Interviewer: The target is RNA 2',3'-cyclic phosphodiesterase from Psychrosphaera. Its site combines the end of a helix, two loops and nearby strands.

The target sequence is: MQKNHSRYFIGLDLSSTDKLAIAHWRDKQIFAATDKPVPVENFHITLSFLGQVTQNKLEQLETLLDAISTQRVNTITNELGVFSKPKILYLGVELTPSLQQLAKQCLGVNGKLALPSPHEIYRPHITLNRKHAEAVPIMFEPPKLELNFTEFHLFESVSSSKQGKPPHYPKRMSFRLE

The starting minibinder, 71 residues long, is: MIPLSKLTDEQAARRVRKMIKKYPGSEEHLLKLADYAREMAEKRAREGSPAARLFREVLREAEEAIRRVRQ

This is the structural model for those sequences.
Amino acid sequence: MQKNHSRYFIGLDLSSTDKLAIAHWRDKQIFAATDKPVPVENFHITLSFLGQVTQNKLEQLETLLDAISTQRVNTITNELGVFSKPKILYLGVELTPSLQQLAKQCLGVNGKLALPSPHEIYRPHITLNRKHAEAVPIMFEPPKLELNFTEFHLFESVSSSKQGKPPHYPKRMSFRLE
Amino acid sequence: MIPLSKLTDEQAARRVRKMIKKYPGSEEHLLKLADYAREMAEKRAREGSPAARLFREVLREAEEAIRRVRQ
């Protein structure tokens, strides 16, 4: 049996309709040739990054995630932003009470599994482009979307074996929100 | 870089005119700049703003640049 050292995160998956609205807006922009647009199917909101999780911790992880009981998450997209150091263009979302409550419980899983936890304030967002060069202005206002989630997921980040290909994010587990 | 939506109409138009000159051989980029100017002209016309004329001028400049590329 192969050991599982894959990287994992807990997140919210957008509807196909919301993903396409964001993609349509993004297609109207001009980006530098060095920008790496995130594939539309990969659009998501991260709740907590777990990193590498060993196989023996995966059963514990499932139990902890299954024990999370929060209301359905509602939020709205807000302003574009850039994380300048990692060169990420993102579309922010409001930190609504329902989103904050779920994200806090998901971060608690890091602590219970003795996984690293970030020290930074949680800034919910949808990553749009990596390696983003700020030399070209965004031309159109981003879409203002009401986002509604009835599930959250454990995603695995699976690297592509082909150079320059983006990773893909299969859903390994899914959990209902009340 | 400040998004065009955060600039005044005069600043945004000036920026787009600069970009038209920067990408004179790129039909794809010029088409996106023309689309921006067209949408802004239509939006400002619906609002009754004199800036509608400003963006129609920018649109004509983008369209002229596109015609030169297609020669």

How are candidates judged?

Designer: All structures and binding outcomes here come from computation, not experiment. Each candidate is compared with the parent, the best design so far.

Interviewer: What does changing binder His29 to Tyr do?

Designer: His29, in helix 2, rests against target Ile30. The candidate ranks far lower. Tyrosine keeps that contact and adds a hydrogen bond to the backbone of target Phe31, so the contacts don't explain the drop.

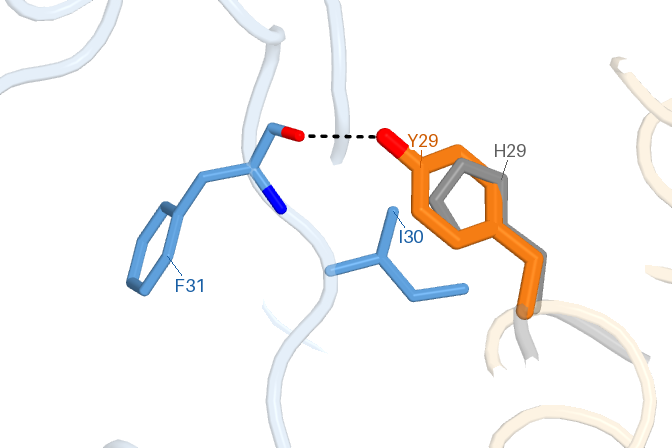
His29 to Tyr, with the old side chain gray, the new one orange, and target Ile30 and Phe31 blue. The close-ups each come from a single predicted structure, whose polar contacts are dashed; the discussion ignores those that don't recur across predictions.

Interviewer: And Met19 to Gln with Ile20 to Met, in helix 1?

Designer: Met19 touches target Pro137, while Ile20 has no consistent target partner. Predicted affinity decreases sharply, and the binder cannot be placed reliably. Polar glutamine may suit the proline ring poorly, but either substitution could be responsible.

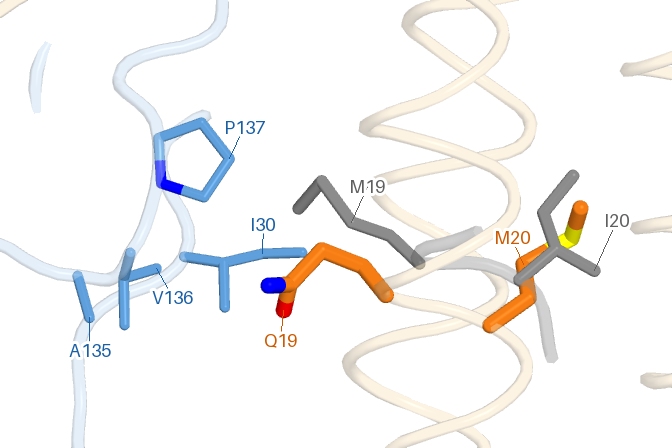
Met19 to Gln and Ile20 to Met, with target Ile30, Ala135, Val136 and Pro137.

Interviewer: What about Ile2 to Glu, in the binder's opening loop?

Designer: Ile2 only grazes target Pro137. The ranking is essentially unchanged, so the parent stays. Glutamate is just as peripheral, which may explain the tolerance. Binder Met1 shifts its packing from target Glu134 to Val136.

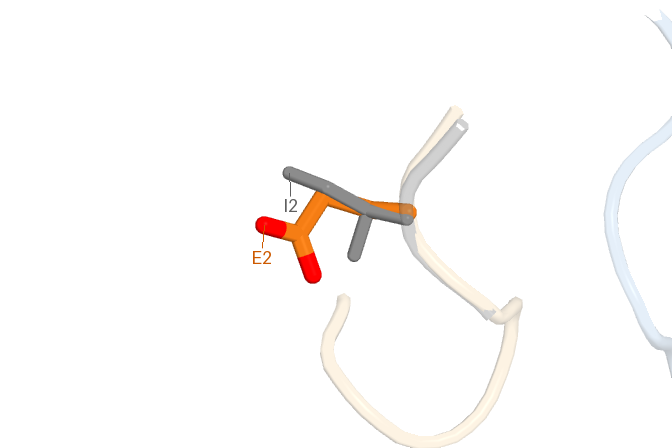
Ile2 to Glu, with no target residue near enough to draw.

Interviewer: Take Tyr36 to Trp with Glu39 to Asp, in helix 2.

Designer: Tyr36 lies against target Met139 and Phe140. Glu39 also touches Phe140 and forms a salt bridge with target Lys28. This is a much poorer predicted binder, with no dependable pose. A larger ring might crowd the site, or a shorter acid might fall short of the lysine.

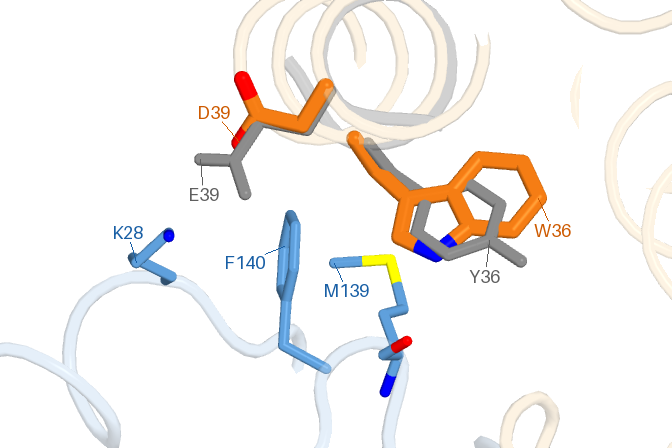
Tyr36 to Trp and Glu39 to Asp, laid onto the parent's pose, with target Lys28, Met139 and Phe140.

Interviewer: How about Leu33 to Met with Glu39 to Gln?

Designer: Leu33, also in helix 2, contacts target Ile30, and Glu39 meets target Lys28 and Phe140. The pair ranks far lower, and its placement is uncertain. Glutamine lacks the charge for a salt bridge and methionine is more flexible than leucine, but their effects can't be separated.

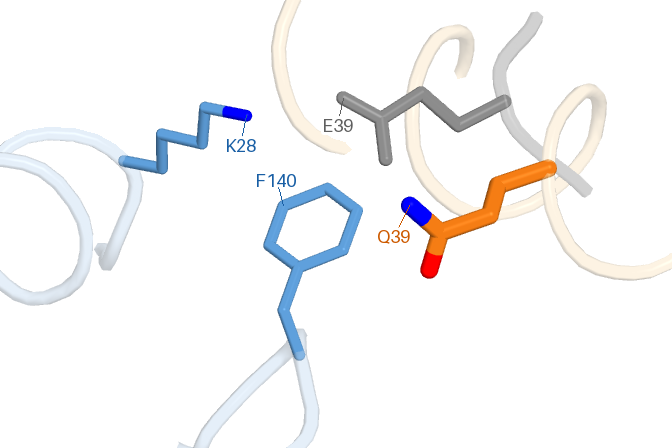
Glu39 to Gln, with target Lys28 and Phe140.

Interviewer: What happens with Asp35 to Pro?

Designer: Asp35 just brushes target Phe140. Predicted affinity decreases greatly. Proline keeps that faint contact, but binder Lys32 loses its hydrogen bond to target Asp27, binder Glu39 its salt bridge, and binder Met1 its packing against target Glu134. Proline lacks a backbone amide hydrogen and probably distorts helix 2.

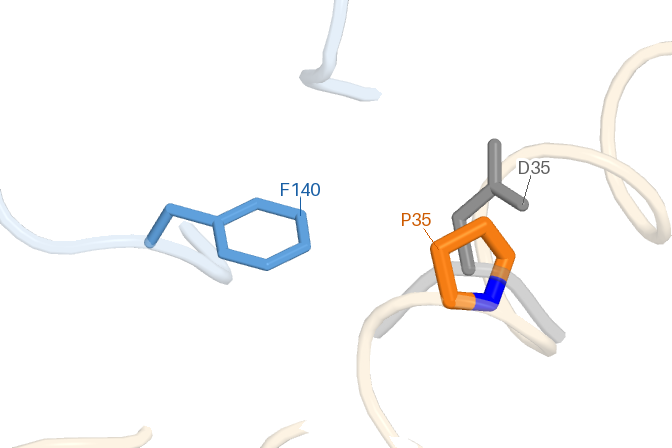
Asp35 to Pro, with target Phe140.

Interviewer: And Ile2 to Phe?

Designer: Ile2 hardly reaches target Pro137. This candidate ranks higher and becomes the parent. Phe2 settles against Pro137 and makes a backbone-to-backbone hydrogen bond with target Ile138. Binder Met1 trades its packing against target Glu134 for Leu80, Val82 and Leu89. Aromatic rings stack well on proline, which may seat the loop against this nonpolar patch.

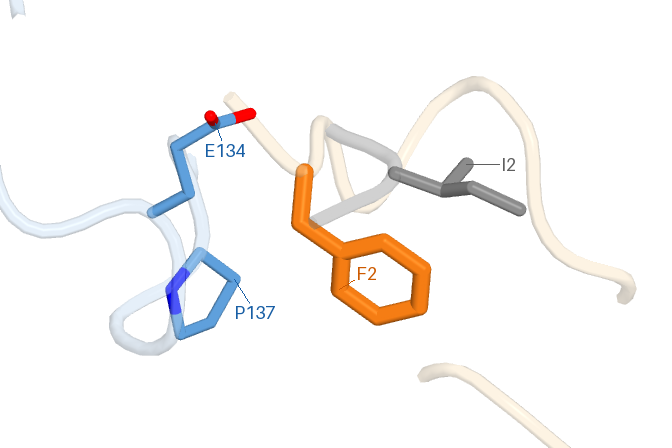
Ile2 to Phe, with target Glu134 and Pro137.

Interviewer: What does His29 to Asp do to that parent?

Designer: His29 still leans on target Ile30. The result is a poorer predicted binder. Aspartate retains the contact, but binder Tyr23 loses its own with Ile30. A negative charge may be unwelcome beside that hydrophobic side chain.

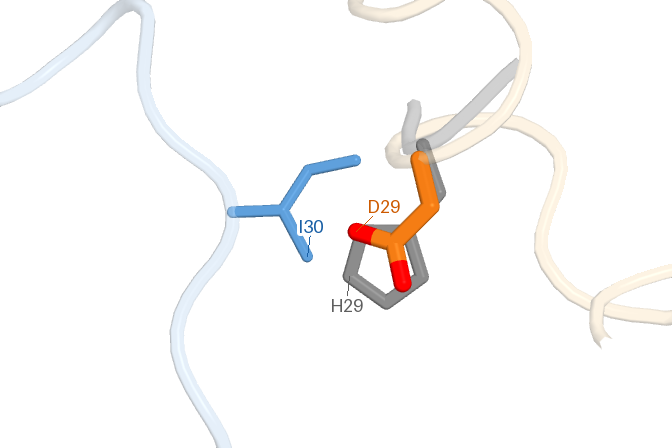
His29 to Asp, with target Ile30.

Interviewer: Consider Met19 to Tyr with Tyr36 to Asp.

Designer: In this parent, Met19 touches target Ile30 and Pro137, and Tyr36 covers target Met139 and Phe140. The candidate ranks far lower, and no trustworthy pose emerges. Replacing a ring with a small acid probably sacrifices nonpolar packing, though added bulk at position 19 could also matter.

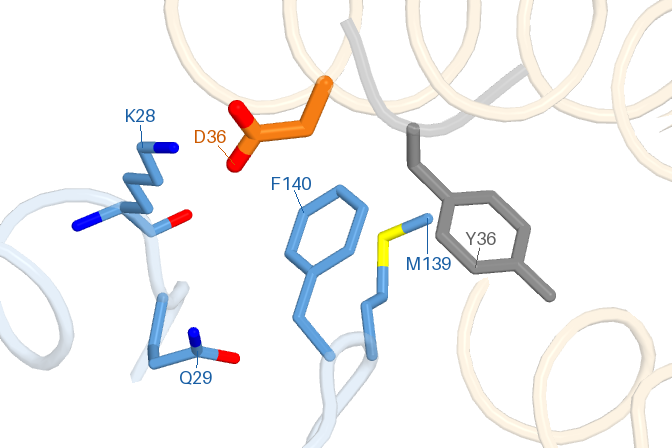
Tyr36 to Asp, with target Lys28, Gln29, Met139 and Phe140.

Interviewer: What about Tyr23 to Pro with Asp35 to Arg?

Designer: Tyr23, in a loop, contacts target Ile30, while Asp35 skims target Phe140. Predicted affinity decreases. Pro23 has no lasting contact, and Arg35 presses against target Lys28, bringing two positive charges together. Binder Phe2 also loses its Pro137 packing and Ile138 hydrogen bond. Repulsion and lost packing may both contribute.

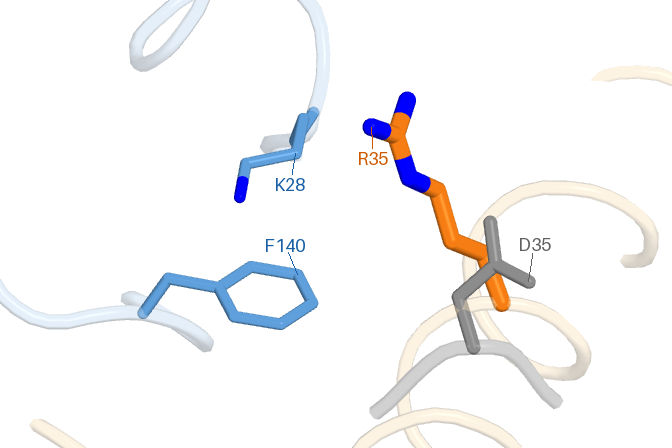
Asp35 to Arg, with target Lys28 and Phe140.

Interviewer: And His29 to Ala?

Designer: The histidine's partner is target Ile30. Predicted affinity holds about level, and the parent is kept. Alanine still reaches Ile30, suggesting that the ring is dispensable.

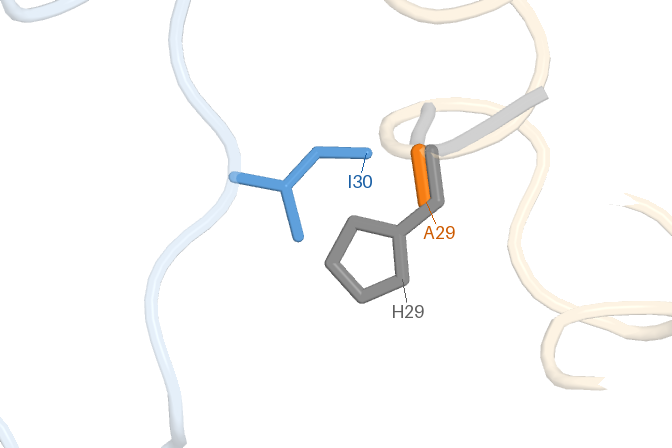
His29 to Ala, with target Ile30.

Interviewer: How does Pro3 to Leu with Leu33 to Ile fare?

Designer: Pro3, in the opening loop, scarcely meets target Ile138, and Leu33 sits against target Ile30. This is a better predicted binder, so both substitutions carry forward. Leu3 now packs against Ile138 and Ile33 keeps the Ile30 contact, although binder Met1 loses target Leu89. The added nonpolar contact may help, but neither substitution is tested alone.

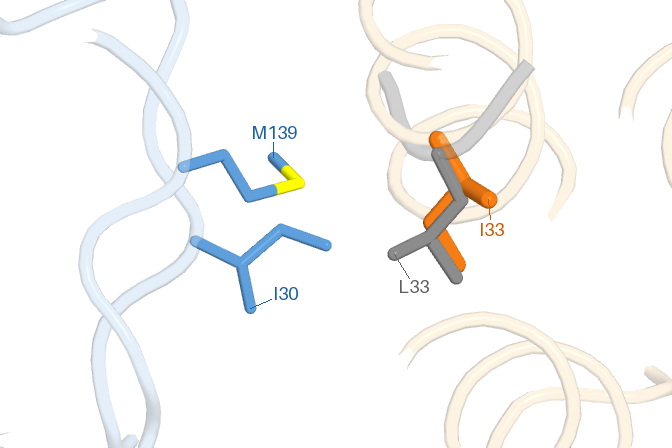
Leu33 to Ile, with target Ile30 and Met139.

Interviewer: What of Leu4 to Val with Lys32 to Gln?

Designer: Leu4, in the opening loop, touches target Pro137 and Met139 and shares a backbone hydrogen bond with Ile138. Lys32, in helix 2, bonds to the backbone of target Asp27 and Gln29 and lies along Ile30. Predicted affinity decreases steeply, leaving no reliable pose. The shorter side chains may fail to span those gaps.

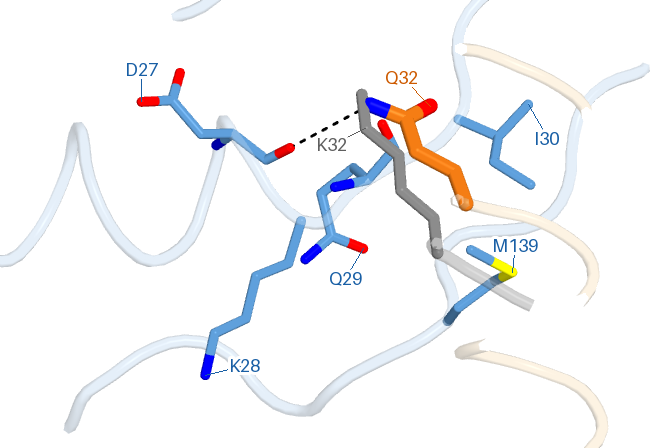
Lys32 to Gln, with target Asp27, Lys28, Gln29, Ile30 and Met139.

Interviewer: And Met1 to Val with Tyr23 to Phe?

Designer: Met1 contacts target Leu80, Val82 and Ile138, and its backbone bonds to Glu134. Tyr23 touches target Ile30. The candidate ranks about the same and isn't adopted. Val1 lies against target Leu80, Gly81 and Val82, while Phe23 makes no consistent contact. The strand patch seems to accept either nonpolar residue, though opposing effects could cancel.

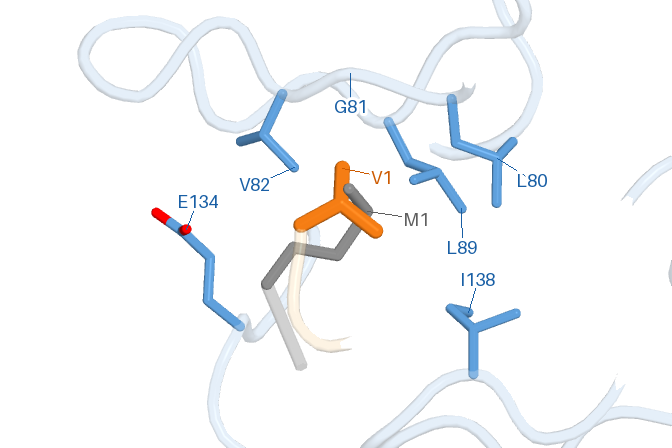
Met1 to Val, with target Leu80, Gly81, Val82, Leu89, Glu134 and Ile138.

Interviewer: What does Ile33 to Phe do?

Designer: Ile33 rests on target Ile30. With phenylalanine, the design ranks lower. The ring reaches both Ile30 and target Met139, binder Met1 gains target Leu89, and binder Met19 gains target Val136, but binder Tyr23 loses Ile30. The bulk may disturb neighboring packing, though the contacts alone don't explain the result.

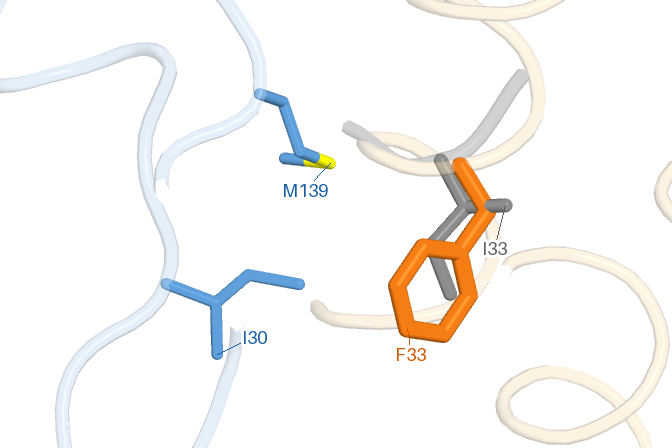
Ile33 to Phe, with target Ile30 and Met139.

Interviewer: Which design is best overall?

Designer: The one carrying Ile2 to Phe, Pro3 to Leu and Leu33 to Ile. It ranks higher than the start, and its interface is confidently predicted.

Its sequence is: MFLLSKLTDEQAARRVRKMIKKYPGSEEHLLKIADYAREMAEKRAREGSPAARLFREVLREAEEAIRRVRQ

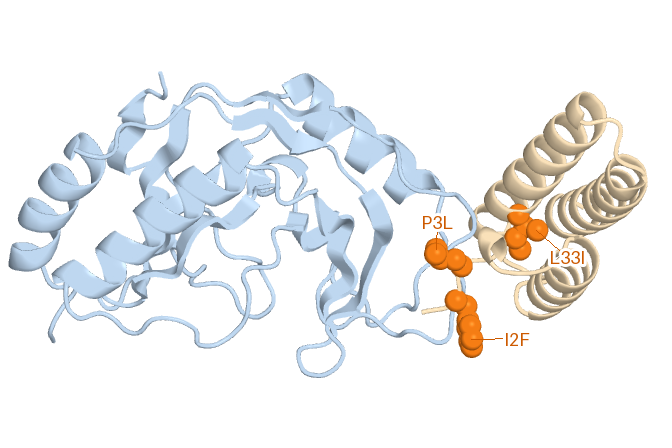
The final complex, with the target pale blue, the binder pale orange, and the substituted Phe2, Leu3 and Ile33 as orange spheres.

Interviewer: So what does this target want from a binder?

Designer: The predictions favor a nonpolar opening loop whose backbone pairs with target Ile138. That means methionine or valine at position 1 for the strand patch, phenylalanine at 2 against target Pro137, and probably leucines at 3 and 4. Around target Ile30, they favor histidine or alanine at binder position 29, and isoleucine over phenylalanine at 33.

They also support keeping the binder's nonpolar Met19, long hydrogen-bonding Lys32, aromatic Tyr36, and Glu39, although that evidence comes from paired substitutions. In the final design, Glu39 touches target Phe140 without its original salt bridge. The predictions argue against tyrosine or aspartate at 29, proline at 35 within helix 2, and possibly a positive charge facing target Lys28.